Side-chain changes in a minibinder against a PIN domain-containing protein

The target was a PIN domain-containing protein from Bacilli.

Target sequence: MKTYLVDSNSLISPYRTFYQFDLVPSFWGWFKQTYDQSILLVDRVRDELCHVKDKHKPKDELQVWVENNCLDKGKIIHPNSDDDILIEYQNVLRHIASSPFYTEKSFHEWADNQKADPWLIAIAKANDYTIVTMEESNRNLNANNPTSKEPRIPDVCKDLNVECINLYDLMREVKCTI

Starting minibinder sequence: SPSPQEKLEIADAIFQSALSINREAIKRGGEVSEEEQQRAFNARHKALVDKIDATLAVMRYEAEKARQ

Computed backbone of the complex, before any changes:
């Protein structure tokens, strides 16, 4: 049985597009069941989904849903004190820093300790988890134009042998019917 | 001023020291406050990034030497 990690866009994209809460509530019912069984939430991703922008404004509906359904302490990964994850985090950052495809600016953006992407990849590598993201691979990746290329989760995962699928692939793998 | 290789050696020593401190804290069962844990993590993370930057500086120095 696989364990999955999600990035923020795996929830934000469906919330903002075809799986809006009032139009397709069955998607969110399915997501909760799948989450309880097979998904873990990385603390940096929880922070991205749950940060308070203005405490005088109501929280958006996705944030409320996440707070009500996904904040069980046993379901949140805190990687900071895990040496095996830190080793893989170092490997991810070295890969970005040394790759002919990426810029020094991209390395420093990924090296921000609050950036979720390298932590997602490191946690998945250390634990043999699968990443779910709606990010698309960069089809123009080559050494001749490195300044225009930012690292994408699917591309880094491919290079580091981490399994990476999109939300629709997850839905197919767990045989989702909504 | 230190050479790129000397800077790398210093950065690596700092990183190894930060890892050693963290392993000792884990062995003792983690009786450190959240605030102290965050400071320790920030130090380890900074040391990690500095080591990678120093490695890149050595690689650039060696590449420039080879072009001569």
């Amino acid at each position: 049985m696989k364990t999955y990690l999600v990035d923020s866009n795996s929830l934000i994209s469906p919330y903002r597009t075809f799986y809006q809460f009032d139009l397709v509530p069955s998607f969110w019912g399915w997501f909760k069941q799948t989450y309880d069984q097979s998904i873990l939430l990385v603390d940096r991703v929880r922070d991205e989904l749950c940060h308070v922008k203005d405490k005088h404004k109501p929280k958006d509906e996705l944030q409320v849903w996440v707070e009500n359904n996904c904040l069980d302490k046993g379901k949140i990964i805190h990687p900071n004190s895990d040496d095996d994850i830190l080793i893989e985090y170092q490997n991810v950052l070295r890969h970005i820093a040394s790759s002919p495809f990426y810029t020094e600016k991209s390395f420093h953006e990924w090296a921000d300790n609050q950036k979720a992407d390298p932590w997602l990849i490191a946690i998945a590598k250390a634990n043999d988890y699968t990443i779910v993201t709606m990010e698309e691979s960069n089809r123009n990746l080559n050494a001749n134009n490195p300044t225009s290329k930012e690292p994408r989760i699917p591309d880094v995962c491919k290079d580091l042998n981490v399994e990476c699928i999109n939300l629709y692939d997850l839905m197919r793998e767990v045989k989702c019917t909504i | 001023s230190p050479s790129p290789q000397e800077k790398l050696e210093i950065a690596d020593a700092i990183f190894q020291s930060a890892l050693s401190i963290n392993r000792e804290a884990i062995k003792r069962g983690g009786e450190v406050s959240e605030e102290e844990q965050q400071r320790a993590f920030n130090a380890r993370h900074k040391a990690l990034v500095d080591k990678i930057d120093a490695t890149l500086a050595v690689m650039r120095y060696e590449a420039e030497k080879a072009r001569q």

All structures and binding effects described here came from computational prediction, and none was measured.

The first mutant carried V49D in the binder's second helix, and the predicted effect was strongly negative. V49 had rested against target residues F107 and A111, whereas with aspartate the binder could not be placed reliably on the target. Burying a charge against these nonpolar side chains was probably too costly. The starting design was kept.

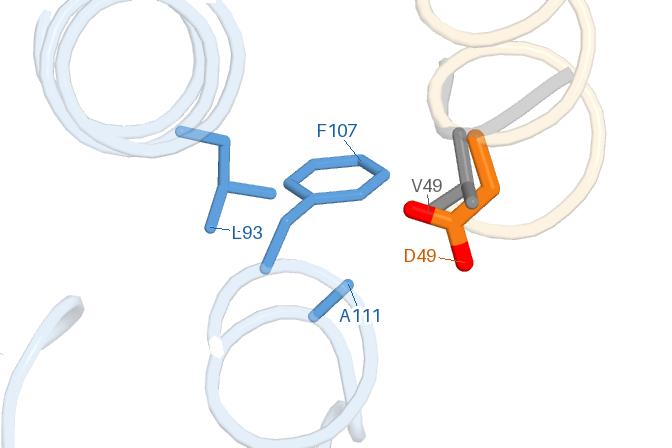
V49D overlaid on the earlier design's pose, with the old side chain in gray, the new one in orange and target residues L93, F107 and A111 in blue. Throughout, dashed lines are the polar contacts of just the one model drawn; some don't hold up in repeat predictions, and the text doesn't count them.

I52M, a turn further along the helix, was expected to reduce affinity. The isoleucine had fitted against the target's L93, R94 and F107, and the methionine mutant gave no trustworthy model of the complex. Both residues are hydrophobic, so the compact, branched shape of isoleucine may have mattered. I52 stayed.

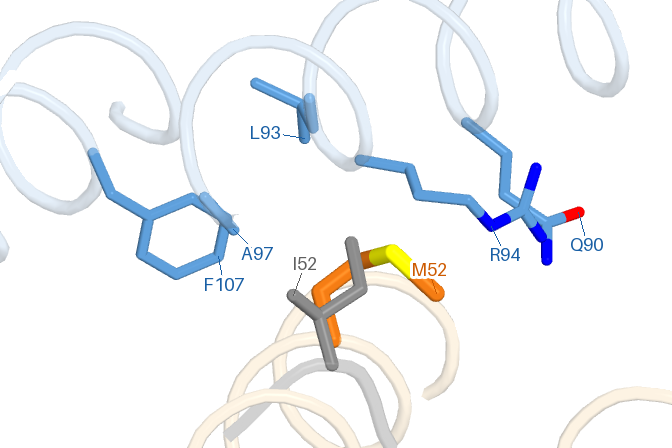
I52M beside target residues L93, R94, A97 and F107.

H45N was predicted to be highly deleterious. The binder's H45 had lain against target residues Y89 and N113 while hydrogen bonding to Y89 and the backbone of A111. With asparagine, the binding geometry became uncertain. Asparagine can also form hydrogen bonds, but it presumably lacked the reach and packing surface of the ring. The starting design remained the best so far.

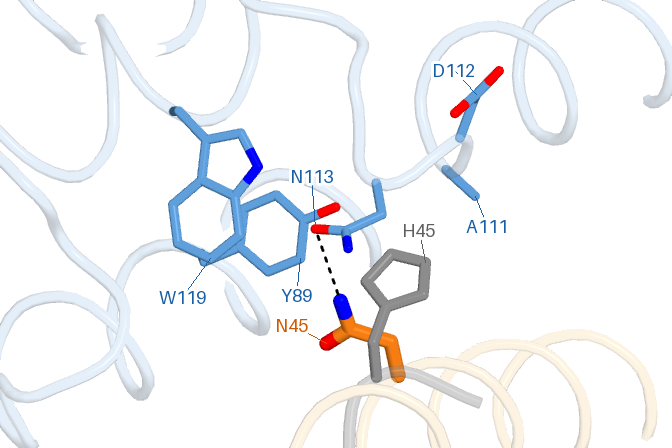
H45N with target residues Y89, A111, N113 and W119.

The next mutant combined R44K, L48F and L56D in the second helix, and it was expected to enhance affinity greatly. R44 had hydrogen bonded to the backbone of target N80, while K44 only grazed L86 and Q90. L48 had contacted the target's Y89 and Q90, and the larger F48 lay against Q90, L93 and R94. D56 gave up the leucine's contact with target A97 and found no stable partner.

Elsewhere, binder H45 lost its hydrogen bond to target Y89, and binder V49 and I52 lost contact with target A111 and L93, respectively. The broad face of F48 might have offset these losses, but the contacts did not readily explain so large a gain, and no change was tested alone. All three were carried forward.

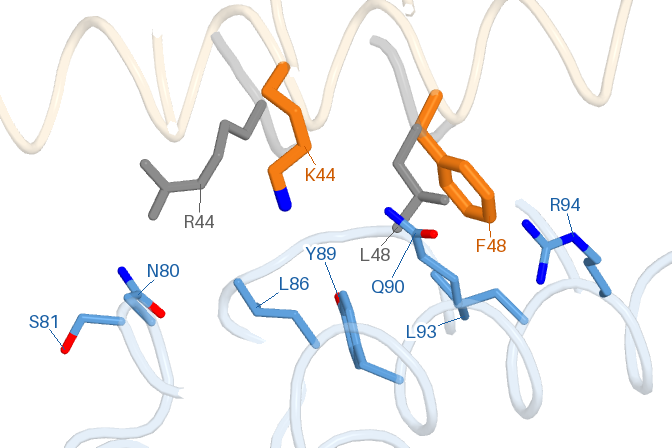
L48F and R44K among target residues N80, L86, Y89, Q90, L93 and R94.

On this new background, D56K was predicted to be beneficial. Where aspartate had made no lasting contact, lysine reached the target's A97 and E104. Its longer chain offered more packing surface, and a positive charge probably suited the neighborhood of E104 better than a negative one, although no salt bridge was modelled between them. This mutant became the best design so far.

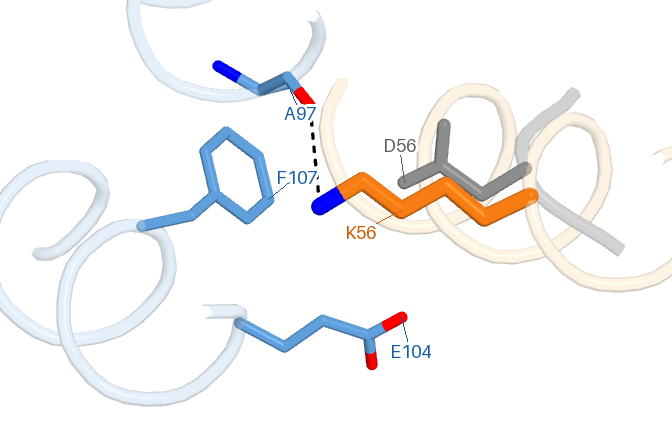
D56K near target residues A97, E104 and F107.

Together, E31D, Q37K and K56F were expected to hurt binding badly. Binder positions 31, in a loop, and 37, in the second helix, had no steady contact with the target before or after. F56 kept the lysine's contacts with target A97 and E104 and added F107, while binder H45 lost its packing against target N113. Removing the positive charge near E104 was a possible cause, though the other changes could not be excluded. The mutant was dropped.

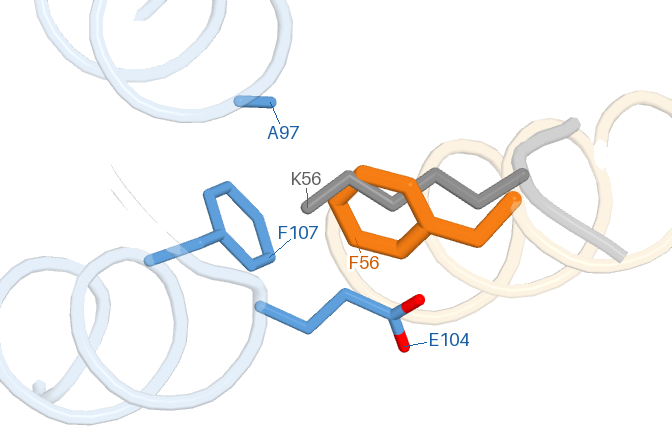
K56F near target residues A97, E104 and F107.

For V49L, the predicted effect was strongly negative. In the best design so far, V49 touched target F107, and with leucine no dependable binding arrangement emerged. Leucine preserves hydrophobicity but is longer and branches differently, which suggested a site with little room to spare. Valine was retained.

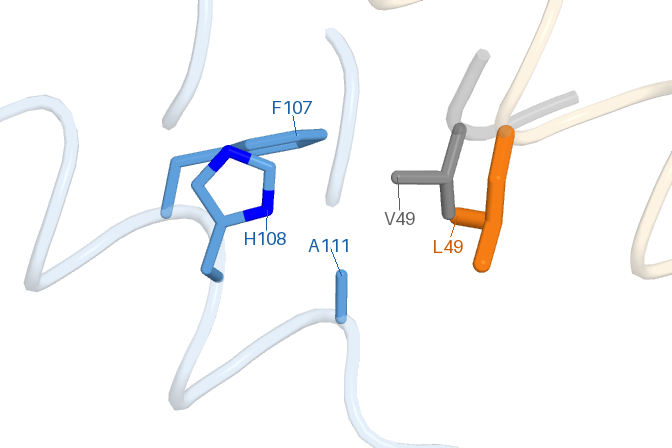
V49L beside target residues F107, H108 and A111.

A mutant with F41I, F48Y and D53L was predicted to be very deleterious. F41 had spanned the target's N80, N113 and W119, but I41 reached only N80. Y48 stayed against target Q90 and hydrogen bonded to R94, giving up the phenylalanine's packing with L93 and R94. L53 traded a hydrogen bond to target H108 for packing against F107 and H108.

Binder H45 also gained a hydrogen bond to the backbone of target N113, and binder I52 regained target L93. The lost aromatic packing may have outweighed these additions, but the individual effects could not be separated. None of the changes was kept.

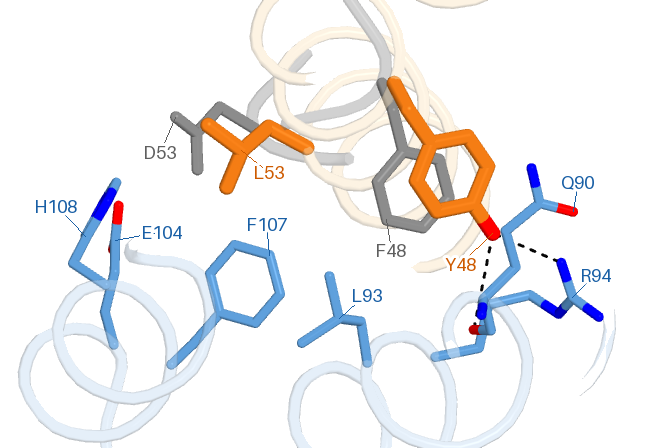
F48Y and D53L with target residues Q90, L93, R94, F107 and H108.

Combining H45Y, F48Y and K56V was expected to reduce affinity sharply. The replaced residues had engaged much of the target site: Y89, A111 and N113 for H45; Q90, L93 and R94 for F48; and A97 and E104 for K56. The mutant's placement was too uncertain to assign new contacts. Given the earlier H45N result, losing the histidine was a reasonable suspect, though not an isolated one. The best design so far stood.

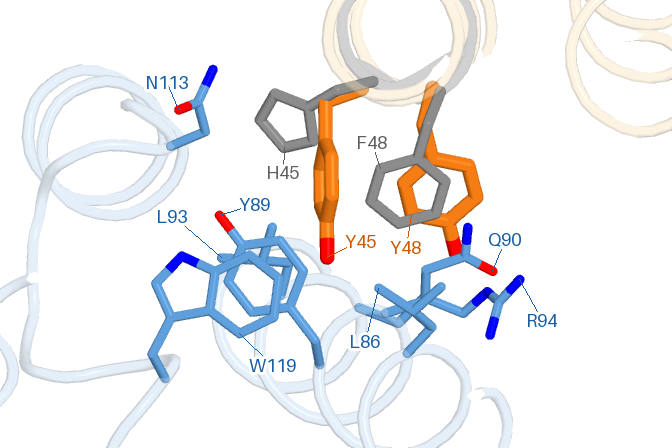
H45Y and F48Y overlaid on the earlier design's pose, with target residues Y89, Q90, L93, R94 and N113.

N42V, V49L and R60F together had a large negative predicted effect. Binder N42 had brushed target N113, V49 had contacted target F107, and R60 had formed a salt bridge with target E104. No reliable complex was obtained for the mutant, and it was set aside. Because V49L alone had behaved similarly, this result said little about the other two changes.

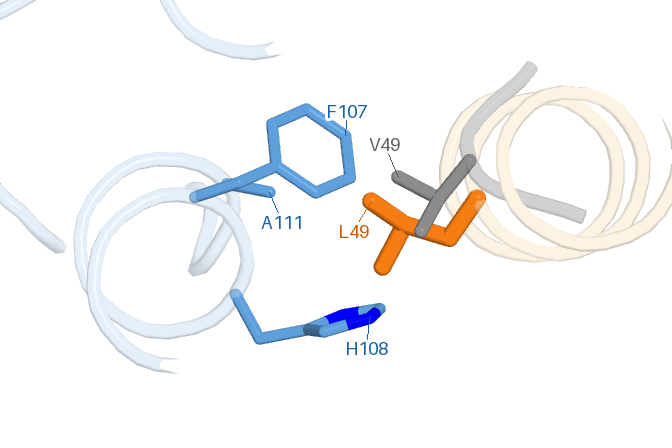
V49L overlaid on the earlier design's pose, with target residues F107, H108 and A111.

Q38K was predicted to be neutral. The glutamine had only skimmed target N80, and the lysine made no persistent contact, as might be expected at the edge of an interface. A hydrogen bond appeared between binder N42 and target N113 without any evident benefit. The change was not adopted.

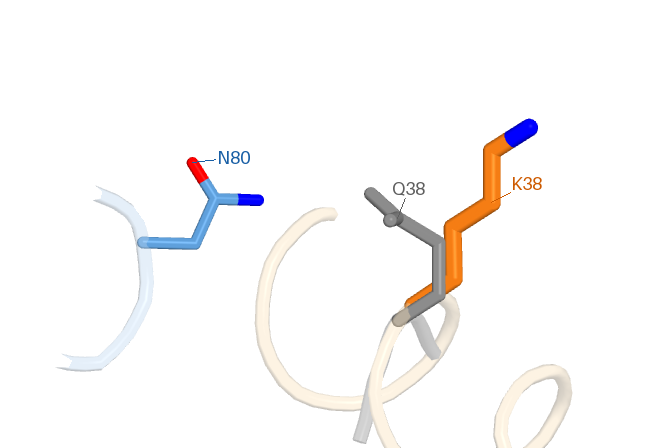
Q38K with target residue N80.

K44W was expected to help binding. Lysine had made only glancing contact with the target's L86 and Q90, whereas tryptophan settled against L86, Y89, Q90 and W119 and hydrogen bonded to Q90. The large indole ring probably filled space that lysine had left open, while also supplying a hydrogen bond donor. In addition, binder R23 gained packing and a salt bridge with target D83, and binder H45 recovered its hydrogen bond to target Y89. This mutant became the best design so far.

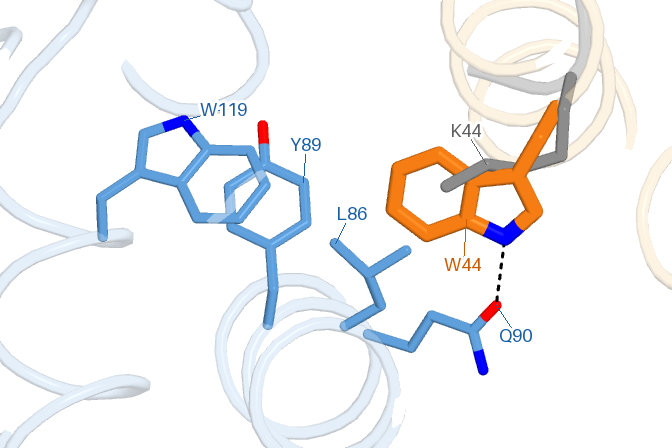
K44W among target residues L86, Y89, Q90 and W119.

With W44 in place, D53I was expected to leave affinity about the same. Isoleucine replaced the hydrogen bond to target H108 with packing against the same residue. Binder I52 picked up target L93, while binder K56 lost target E104. These exchanges may have roughly cancelled, and D53 was kept.

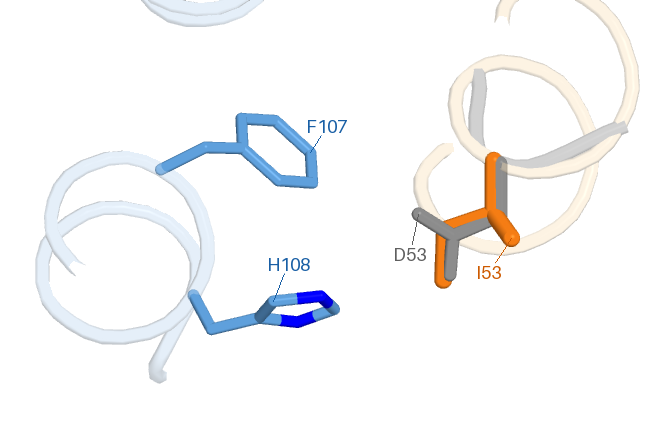
D53I beside target residues F107 and H108.

The predicted effect of D53N was neutral. Asparagine lost the hydrogen bond to target H108 and made only light contact with E104, F107 and H108, while binder I52 again gained target L93. Taken with D53I, this suggested that neither the charge nor the hydrogen bond of D53 was essential. The best design so far was unchanged.

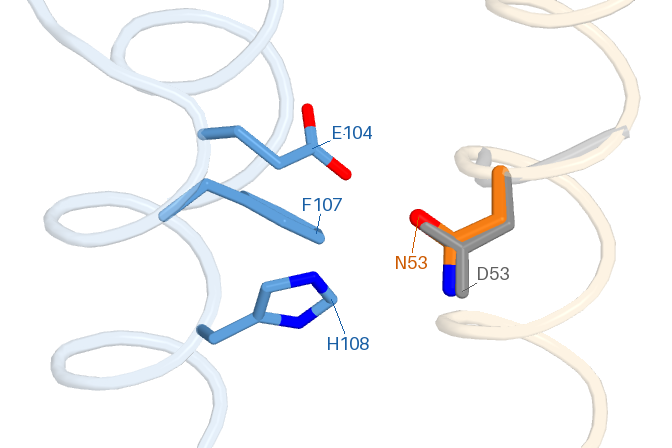
D53N beside target residues E104, F107 and H108.

V49F was predicted to be severely deleterious. Valine had nestled against the target's F107 and A111, and with phenylalanine the binder had no well-defined position. The ring was probably too bulky. Aspartate, leucine and phenylalanine had all fared poorly here, consistent with a need for a side chain both small and nonpolar, and V49 stayed.

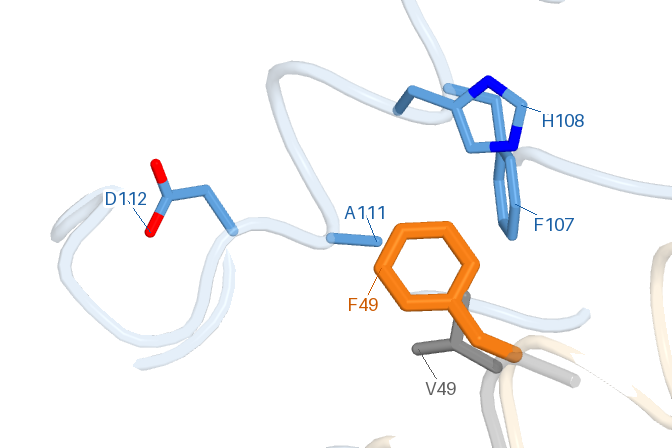
V49F with target residues F107, H108, A111 and D112.

A mutant carrying E9A, Q38E and F48L was predicted to be neutral overall. Binder position 9, in the first helix, had no stable target contact in either form, and E38 lost the glutamine's faint contact with target N80. L48 lay against the target's Y89 and Q90, where F48 had covered Q90, L93 and R94. Binder I52 gained target L93, and binder K56 lost target E104. Like charges also came close, with binder K51 near target R94 and binder D53 near target E104.

The mutant was not carried forward, but it suggested that phenylalanine at 48 was dispensable in this setting, perhaps because W44 now supplied packing nearby.

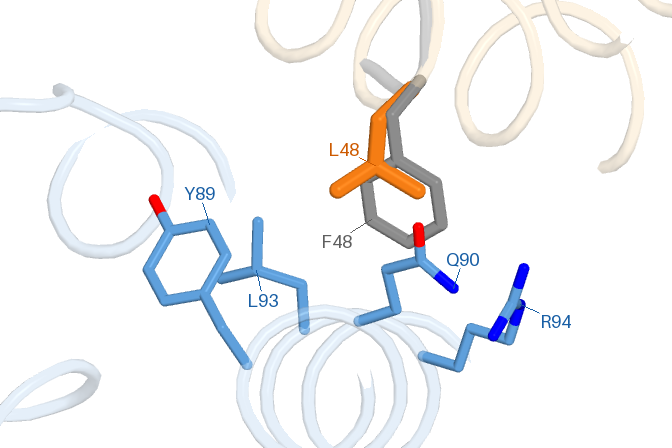
F48L among target residues Y89, Q90, L93 and R94.

The best design overall was the one obtained with K44W. It differed from the start by R44W, L48F and L56K, had a confidently modelled interface, and was predicted to bind far better than the starting design.

Final sequence: SPSPQEKLEIADAIFQSALSINREAIKRGGEVSEEEQQRAFNAWHKAFVDKIDATKAVMRYEAEKARQ

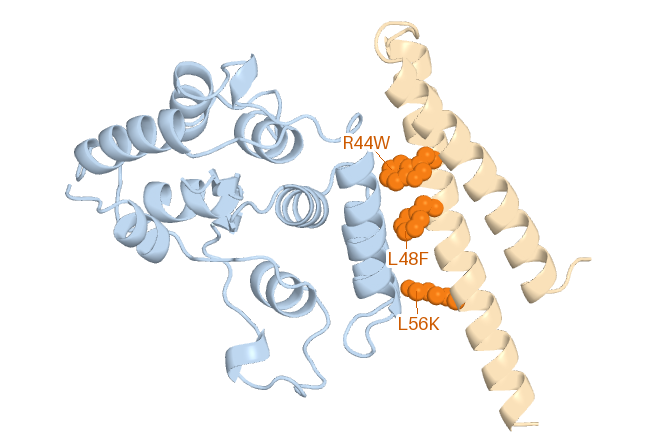
The final complex, with the target in pale blue, the binder in pale orange and the side chains from R44W, L48F and L56K as orange spheres.

Against this target, the predictions favored a binder whose second helix carried most of the interface, with rings at 41, 44 and 45. F41 covered the target's N80, N113 and W119, although it was never changed alone. Tryptophan at 44 combined broad packing on target L86, Y89 and W119 with a hydrogen bond to Q90, and histidine at 45 bonded to target Y89 and the backbone of A111. Position 48 accommodated a hydrophobic phenylalanine or, in the setting tested, leucine.

Around target F107, the predictions favored compact, branched side chains, namely valine at 49 and isoleucine at 52. Near target E104, lysine at 56 was preferred to aspartate, and binder R60 supplied a salt bridge. The first helix added support through F15, R23 and I26, which met target Q90, D83 and S81, respectively. Binder positions 38 and 53 tolerated the single changes tried. The changes to avoid, by these predictions, were a negative charge or extra bulk at 49, methionine at 52, and loss of the histidine at 45.